The target is a VOC (vicinal oxygen chelate) family protein from Alphaproteobacteria. Its binding site here is a patch of β-strands bordered by loops.

Target sequence: MIGKAKVRTCLWFDGNGHEAAAFYVSLLPDSFIESSFSPAPDGPPLIVEFTLSGAPYMVLNGGPMFSHTPAASVSVLTRDQQETDTLWSRLIEGGGEEKMCAWLVDRYGLSWQIIPEILPRLLSDDDKAAAGRARAAMMQMKKINIAALEAAFHAN

Starting design, a 90-residue helical minibinder: HAMTKKERRRVLRQLRKYLRQLRRIHRELSQTDDHDEFDRIRRRFARLARRILRYMAKHTPNLKDVAEEYAQFARIFLRFYNLYKAKKAQ

Structure prediction before any mutation:
Amino acid sequence: MIGKAKVRTCLWFDGNGHEAAAFYVSLLPDSFIESSFSPAPDGPPLIVEFTLSGAPYMVLNGGPMFSHTPAASVSVLTRDQQETDTLWSRLIEGGGEEKMCAWLVDRYGLSWQIIPEILPRLLSDDDKAAAGRARAAMMQMKKINIAALEAAFHAN
Amino acid sequence: HAMTKKERRRVLRQLRKYLRQLRRIHRELSQTDDHDEFDRIRRRFARLARRILRYMAKHTPNLKDVAEEYAQFARIFLRFYNLYKAKKAQ
Repeated sequence: MIGKAKVRTCLWFDGNGHEAAAFYVSLLPDSFIESSFSPAPDGPPLIVEFTLSGAPYMVLNGGPMFSHTPAASVSVLTRDQQETDTLWSRLIEGGGEEKMCAWLVDRYGLSWQIIPEILPRLLSDDDKAAAGRARAAMMQMKKINIAALEAAFHAN
Repeated sequence: HAMTKKERRRVLRQLRKYLRQLRRIHRELSQTDDHDEFDRIRRRFARLARRILRYMAKHTPNLKDVAEEYAQFARIFLRFYNLYKAKKAQ
């Protein structure tokens, strides 16, 4: 139900949220701009609705009153190291900042978590000692290195 | 160019006047069931919204000087957008 979603995550941007939305939909599968709306036909959109891998989002270009904080973030589950590396690199490009434990802030100030699917599996494993070692390894990383996590998990 | 105190006060007064007018028109829209009347009022809303944007572009070189008023404008416009979508779906 594009355009009629009961719930949308609204992201406040200073004035470039339409560029941000276009960027985000280029990053992930099954993502696209649904609609945009501008007070002036020739002006930049004030409102953009978009789908991000099946989740309904929107932009409001509300001006400089608010900015993003890590209190809200977009968490992406990736299949392998190649997808992790590609997405991480693209989100950091142009002024993003790497953070610890799979976190980053993109050039628009939005916080992201780039989580290879193996990570939650290792951390929730019944072998608590192995899970603890994987967690300790993760705590020393910014971008997740899957091989390093597995090595830590299987270390004996 | 930073705005003087006097210029800022004048601009804010005018913007707040515009925003009151914009809220009034939005309220009229929310109370209108007739298709033709709705479209007429919608066009009034759109014209005022464009006038507000042109006014800010001309008189506020840095949006930080009017950040609160810009936020109010954006929120009123979002309410208008949601109302317009709801009516279009009927």

The target's strands present W12, F37, I47, E49 and L60, flanked by a loop at P39–P41 and another at G62–F66. Binder helix 3 lies across this surface, while helix 2 meets the first loop. Residues below are the binder's unless assigned to the target. All structures and binding effects described here are computed, not measured in a laboratory.

Each mutant is compared with its parent, the best design so far. The A67F mutant's affinity is estimated to be far lower than that of the starting design. A67, on helix 3, rests against target P64 and M65. With phenylalanine there, no reliable bound arrangement emerges, probably because a ring cannot fit where a methyl group sat.

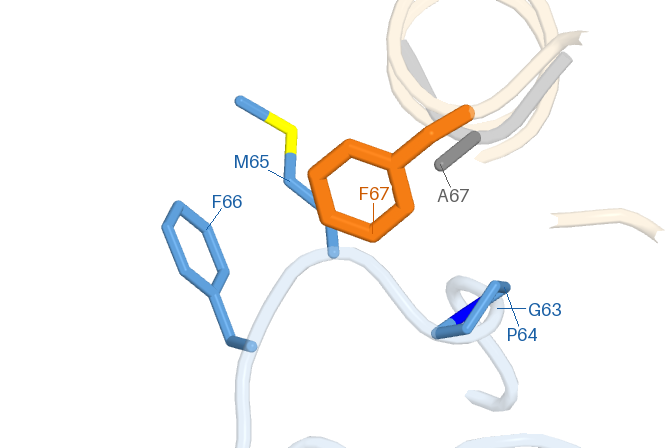
A67F overlaid on the parent's pose, with the old side chain gray, the new one orange and target G63, P64, M65 and F66 blue. In every panel, a dashed line is a polar contact in that particular model; the text follows the consensus of the predictions, so the two can differ.

The predicted effect of R44K, T60V and F77V together is to strengthen binding. Positions 44, on helix 2, and 60, in a loop, make no lasting target contact before or after. On helix 3, valine keeps the phenylalanine's contacts with target F37, P39 and L46 but gives up target I47. The smaller side chain may seat the helix more comfortably, though its contribution is not isolated. All three substitutions pass into the new parent.

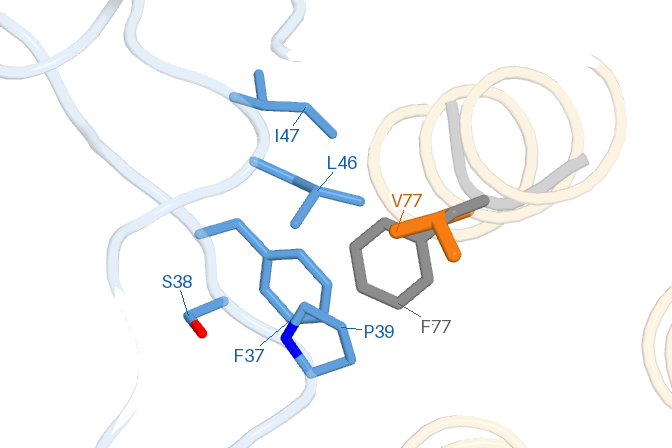
F77V beside target F37, P39, L46 and I47.

In this model, A46L appears to leave the binder better at binding the target. Alanine on helix 2 only grazes target P39, whereas leucine packs against it, plausibly burying more of its nonpolar ring. L53 also takes over from A49 in touching that proline. A46L is carried forward.

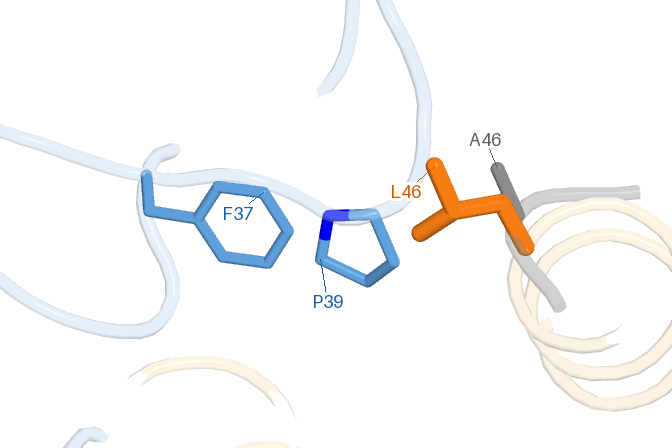
A46L beside target F37 and P39.

With A67I, A74Q and Y81F, predicted affinity is severely compromised. In the parent, A67 meets target P64 and M65, A74 meets target L60 and G62, and Y81 hydrogen-bonds to target S35 and E49. The mutant cannot be placed with confidence. Crowding at either alanine site or loss of the tyrosine hydroxyl could be responsible.

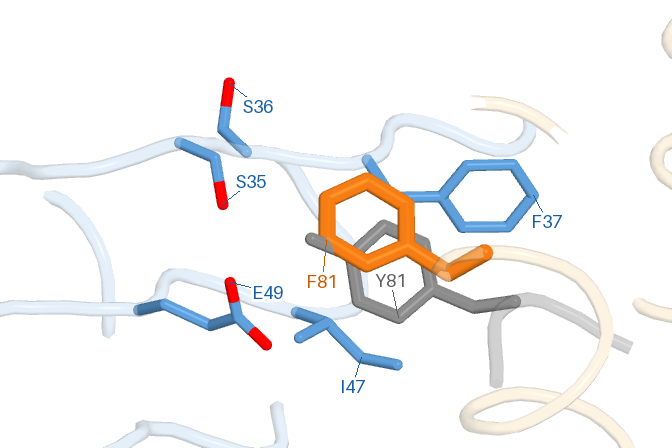
Y81F with target S35, F37, I47 and E49.

The mutant carrying L53N, Y70R and F80D is estimated to have much lower affinity than the parent. Position 53 shifts from target P39 to A40, position 70 trades packing on target G62 and G63 for a hydrogen bond to the target's N61 backbone, and position 80 lets go of target F37. Binder L46 and V77 lose target P39 too. The polar replacements seem to compensate poorly for the lost packing.

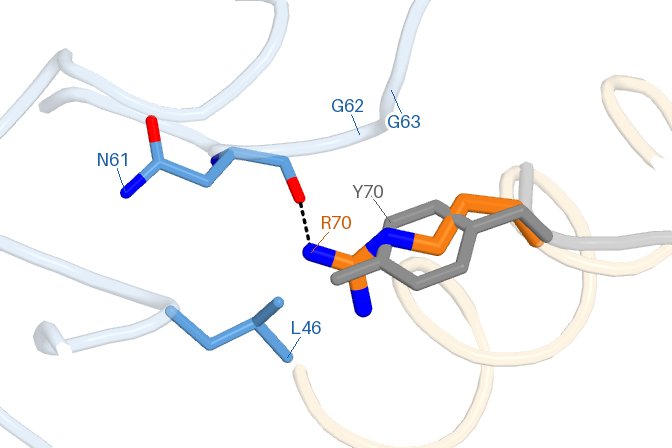
Y70R near target N61, G62 and G63.

R42F is expected to leave binding about as it is. Arginine on helix 2 has no stable partner on the target, while phenylalanine reaches target F37. F45 and A49 also gain contacts, but L53 and F80 lose theirs, so the changes may cancel. The parent is retained.

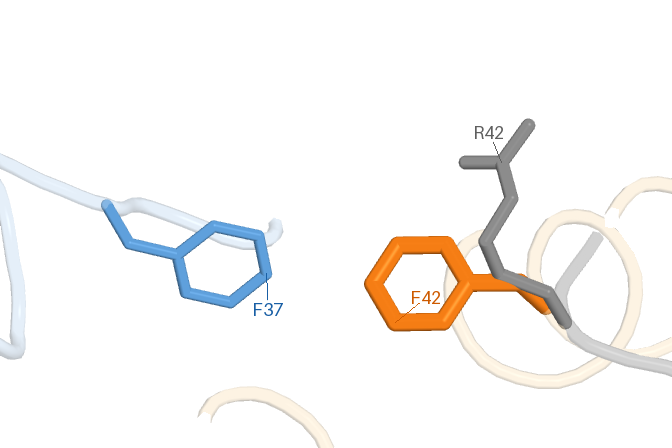
R42F beside target F37.

Modelled together, L46Y, R50F and E68V appear to make the binder far worse at binding. In the parent, L46 covers target P39, R50 hydrogen-bonds to that proline's backbone and lies against target A40 and P41, and E68 skims target M65. Phenylalanine cannot donate that hydrogen bond, and two new rings may crowd the loop, but the mutant yields no dependable complex to confirm this.

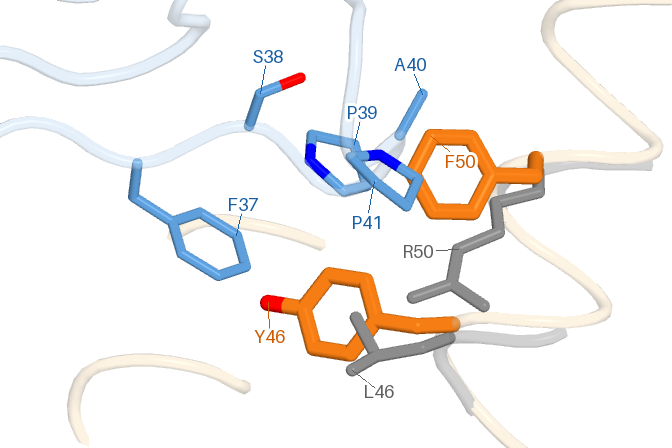
R50F and L46Y overlaid on the parent's pose, with target F37 through P41.

For M3I, H26L and R75M, computed affinity is essentially unaltered, and none is kept. Positions 3, in a loop, and 26, on helix 1, do not engage the target. Methionine at 75 leans on target W12 as arginine did, suggesting that this contact depends more on a long side chain than on charge.

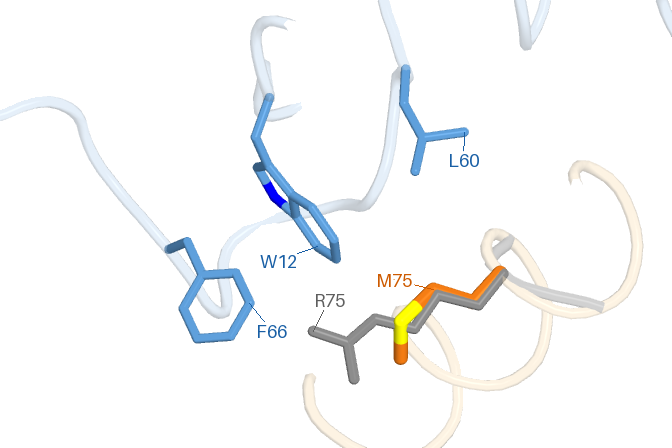
R75M with target W12, L60 and F66.

Estimated affinity for the A67G, Y81R and K85E mutant is lower than the parent's. Glycine loses the alanine's packing and only brushes target M65. R81 still lies on target F37 and I47 and forms a salt bridge with target E49, but the tyrosine's hydrogen bonds are gone. E85 forfeits the lysine's salt bridge to the same glutamate. The new ion pair apparently cannot cover these losses.

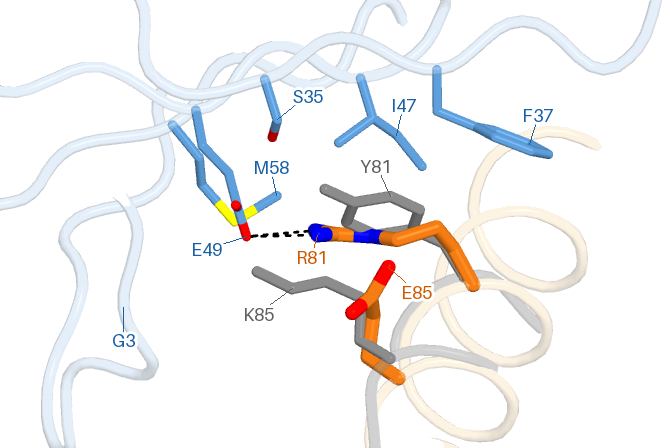
Y81R and K85E with target S35, F37, I47 and E49.

A67I alone is predicted to weaken binding greatly. Isoleucine still touches target P64 and M65, and binder L46 gains target F37, so the contacts themselves do not explain the drop. A likely reading is that a branched side chain strains the close approach of helix to loop.

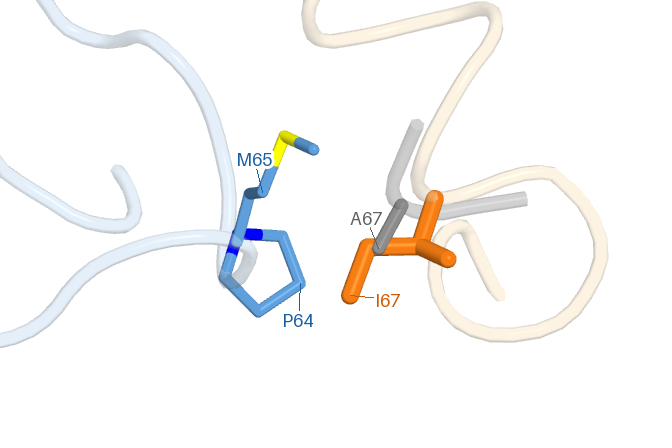
A67I against target P64 and M65.

In the model, R75K, V77A and K85T leave the binder much less able to hold the target. K75 stays on target W12, but A77 loses target P39 and scarcely reaches the neighboring hydrophobic residues, while T85 loses the salt bridge to target E49. R50's hydrogen bond and F80's packing also disappear. Alanine may be too small for position 77, although the causes cannot be separated.

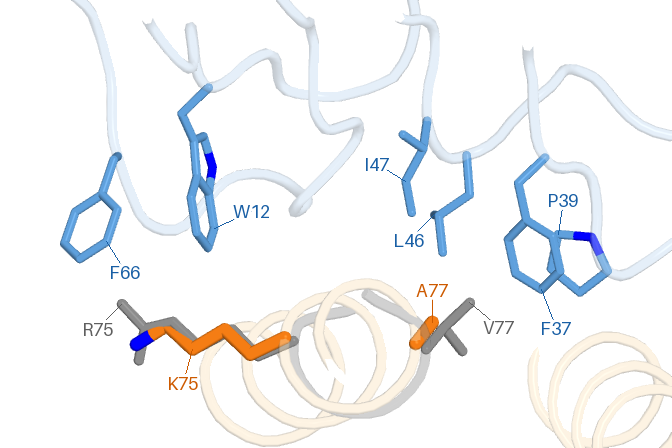
V77A and R75K with target W12, F37, P39, L46 and I47.

Predicted affinity with A74E is badly compromised. Alanine sits against target L60 and G62, and the glutamate mutant finds no convincing way to dock. Both bulk and the cost of burying a charge could contribute.

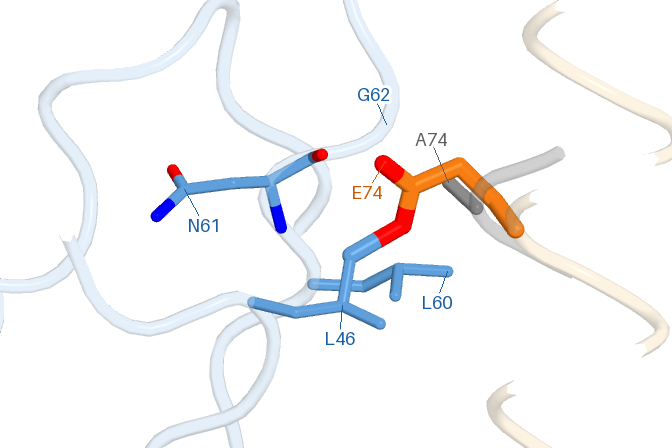
A74E near target L46, L60, N61 and G62.

The L46K, Y70H and L78F mutant's affinity is estimated to fall far below the parent's. Position 46 moves from target P39 to F37. H70 keeps the packing on target G62 and G63 and adds hydrogen bonds to their backbone, while F78 retains target I47 and M58 but loses target L60. K85 also comes near the like-charged target R8. Lost packing and repulsion may outweigh the added bonds.

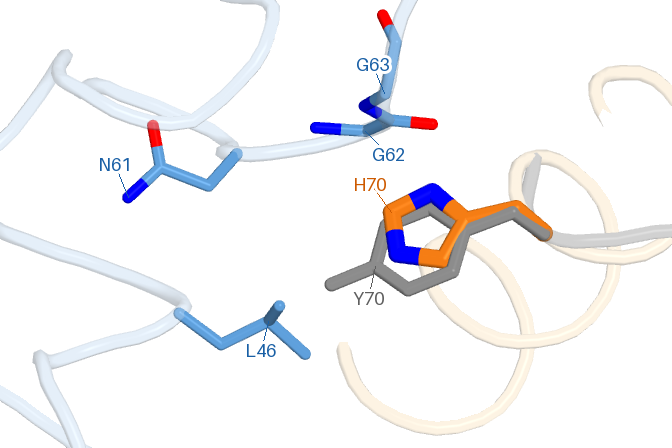
Y70H beside target N61, G62 and G63.

The computed effect of R50I, A71Y and A74N is to weaken binding sharply. Isoleucine cannot make R50's hydrogen bond to target P39. The other substitutions enlarge A71, which faces target W12 and M65, and A74, which faces target L60 and G62. Crowding is plausible, but the mutant's placement is too uncertain to inspect.

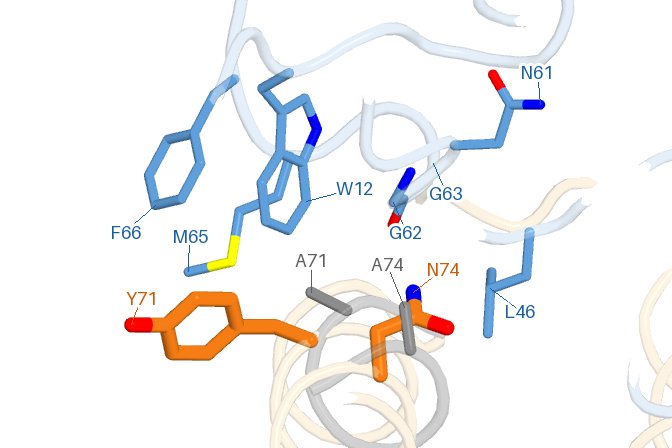
A74N and A71Y with target W12, G62, G63 and M65.

As modelled, L46F, L53I and E68Q appear to leave the binder worse at binding. F46 and I53 both stay on target P39, F46 adds target F37, and Q68 sits more fully on target M65. Meanwhile R50 loses its backbone hydrogen bond, which may cost more than the extra packing returns.

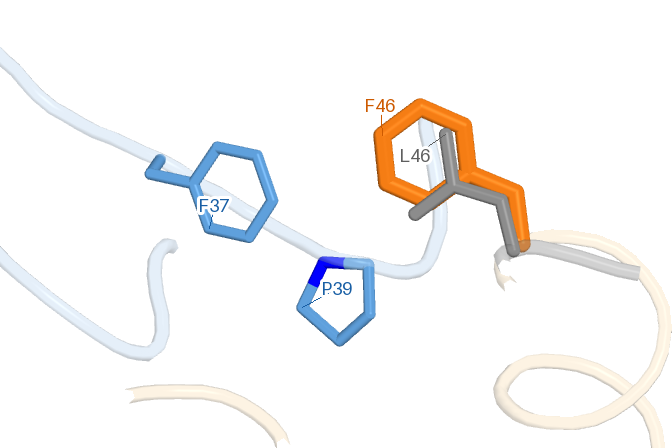
L46F beside target F37 and P39.

The best design overall carries R44K, A46L, T60V and F77V, and is predicted to bind far better than the start, with a confidently modelled interface.

Final sequence: HAMTKKERRRVLRQLRKYLRQLRRIHRELSQTDDHDEFDRIRRKFLRLARRILRYMAKHVPNLKDVAEEYAQFARIVLRFYNLYKAKKAQ

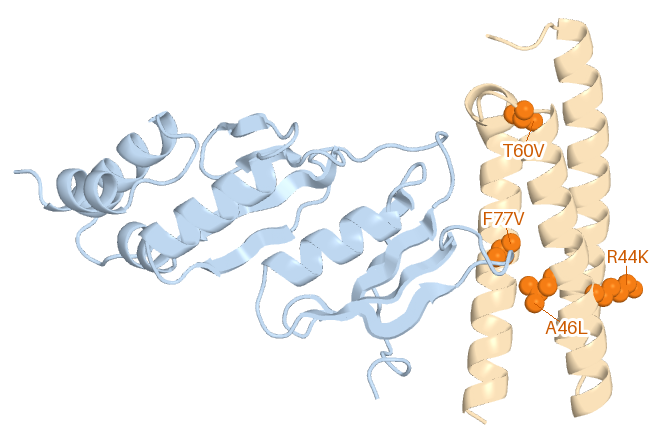
The final complex, with the target pale blue, the binder pale orange and side chains that differ from the start as orange spheres.

The predictions favor a helix 3 that lies close to the target, with alanine at 67, 71 and 74. Single substitutions argue against bulk at 67 and glutamate at 74, while the case for 71 rests on a combined mutant. Around these, they favor medium-sized hydrophobic side chains: L46 and V77 against target P39, supported by L53, and L78 over the strands. Y70 and F80 supply aromatic packing, and a long side chain at 75 covers target W12.

The favored polar contacts are R50 to the target's P39 backbone, Y81 to target S35 and E49, and K85 to target E49, though none is tested alone. Above all, the predictions advise against enlarging the interface alanines or trading nonpolar packing for polar side chains, even when a new hydrogen bond results.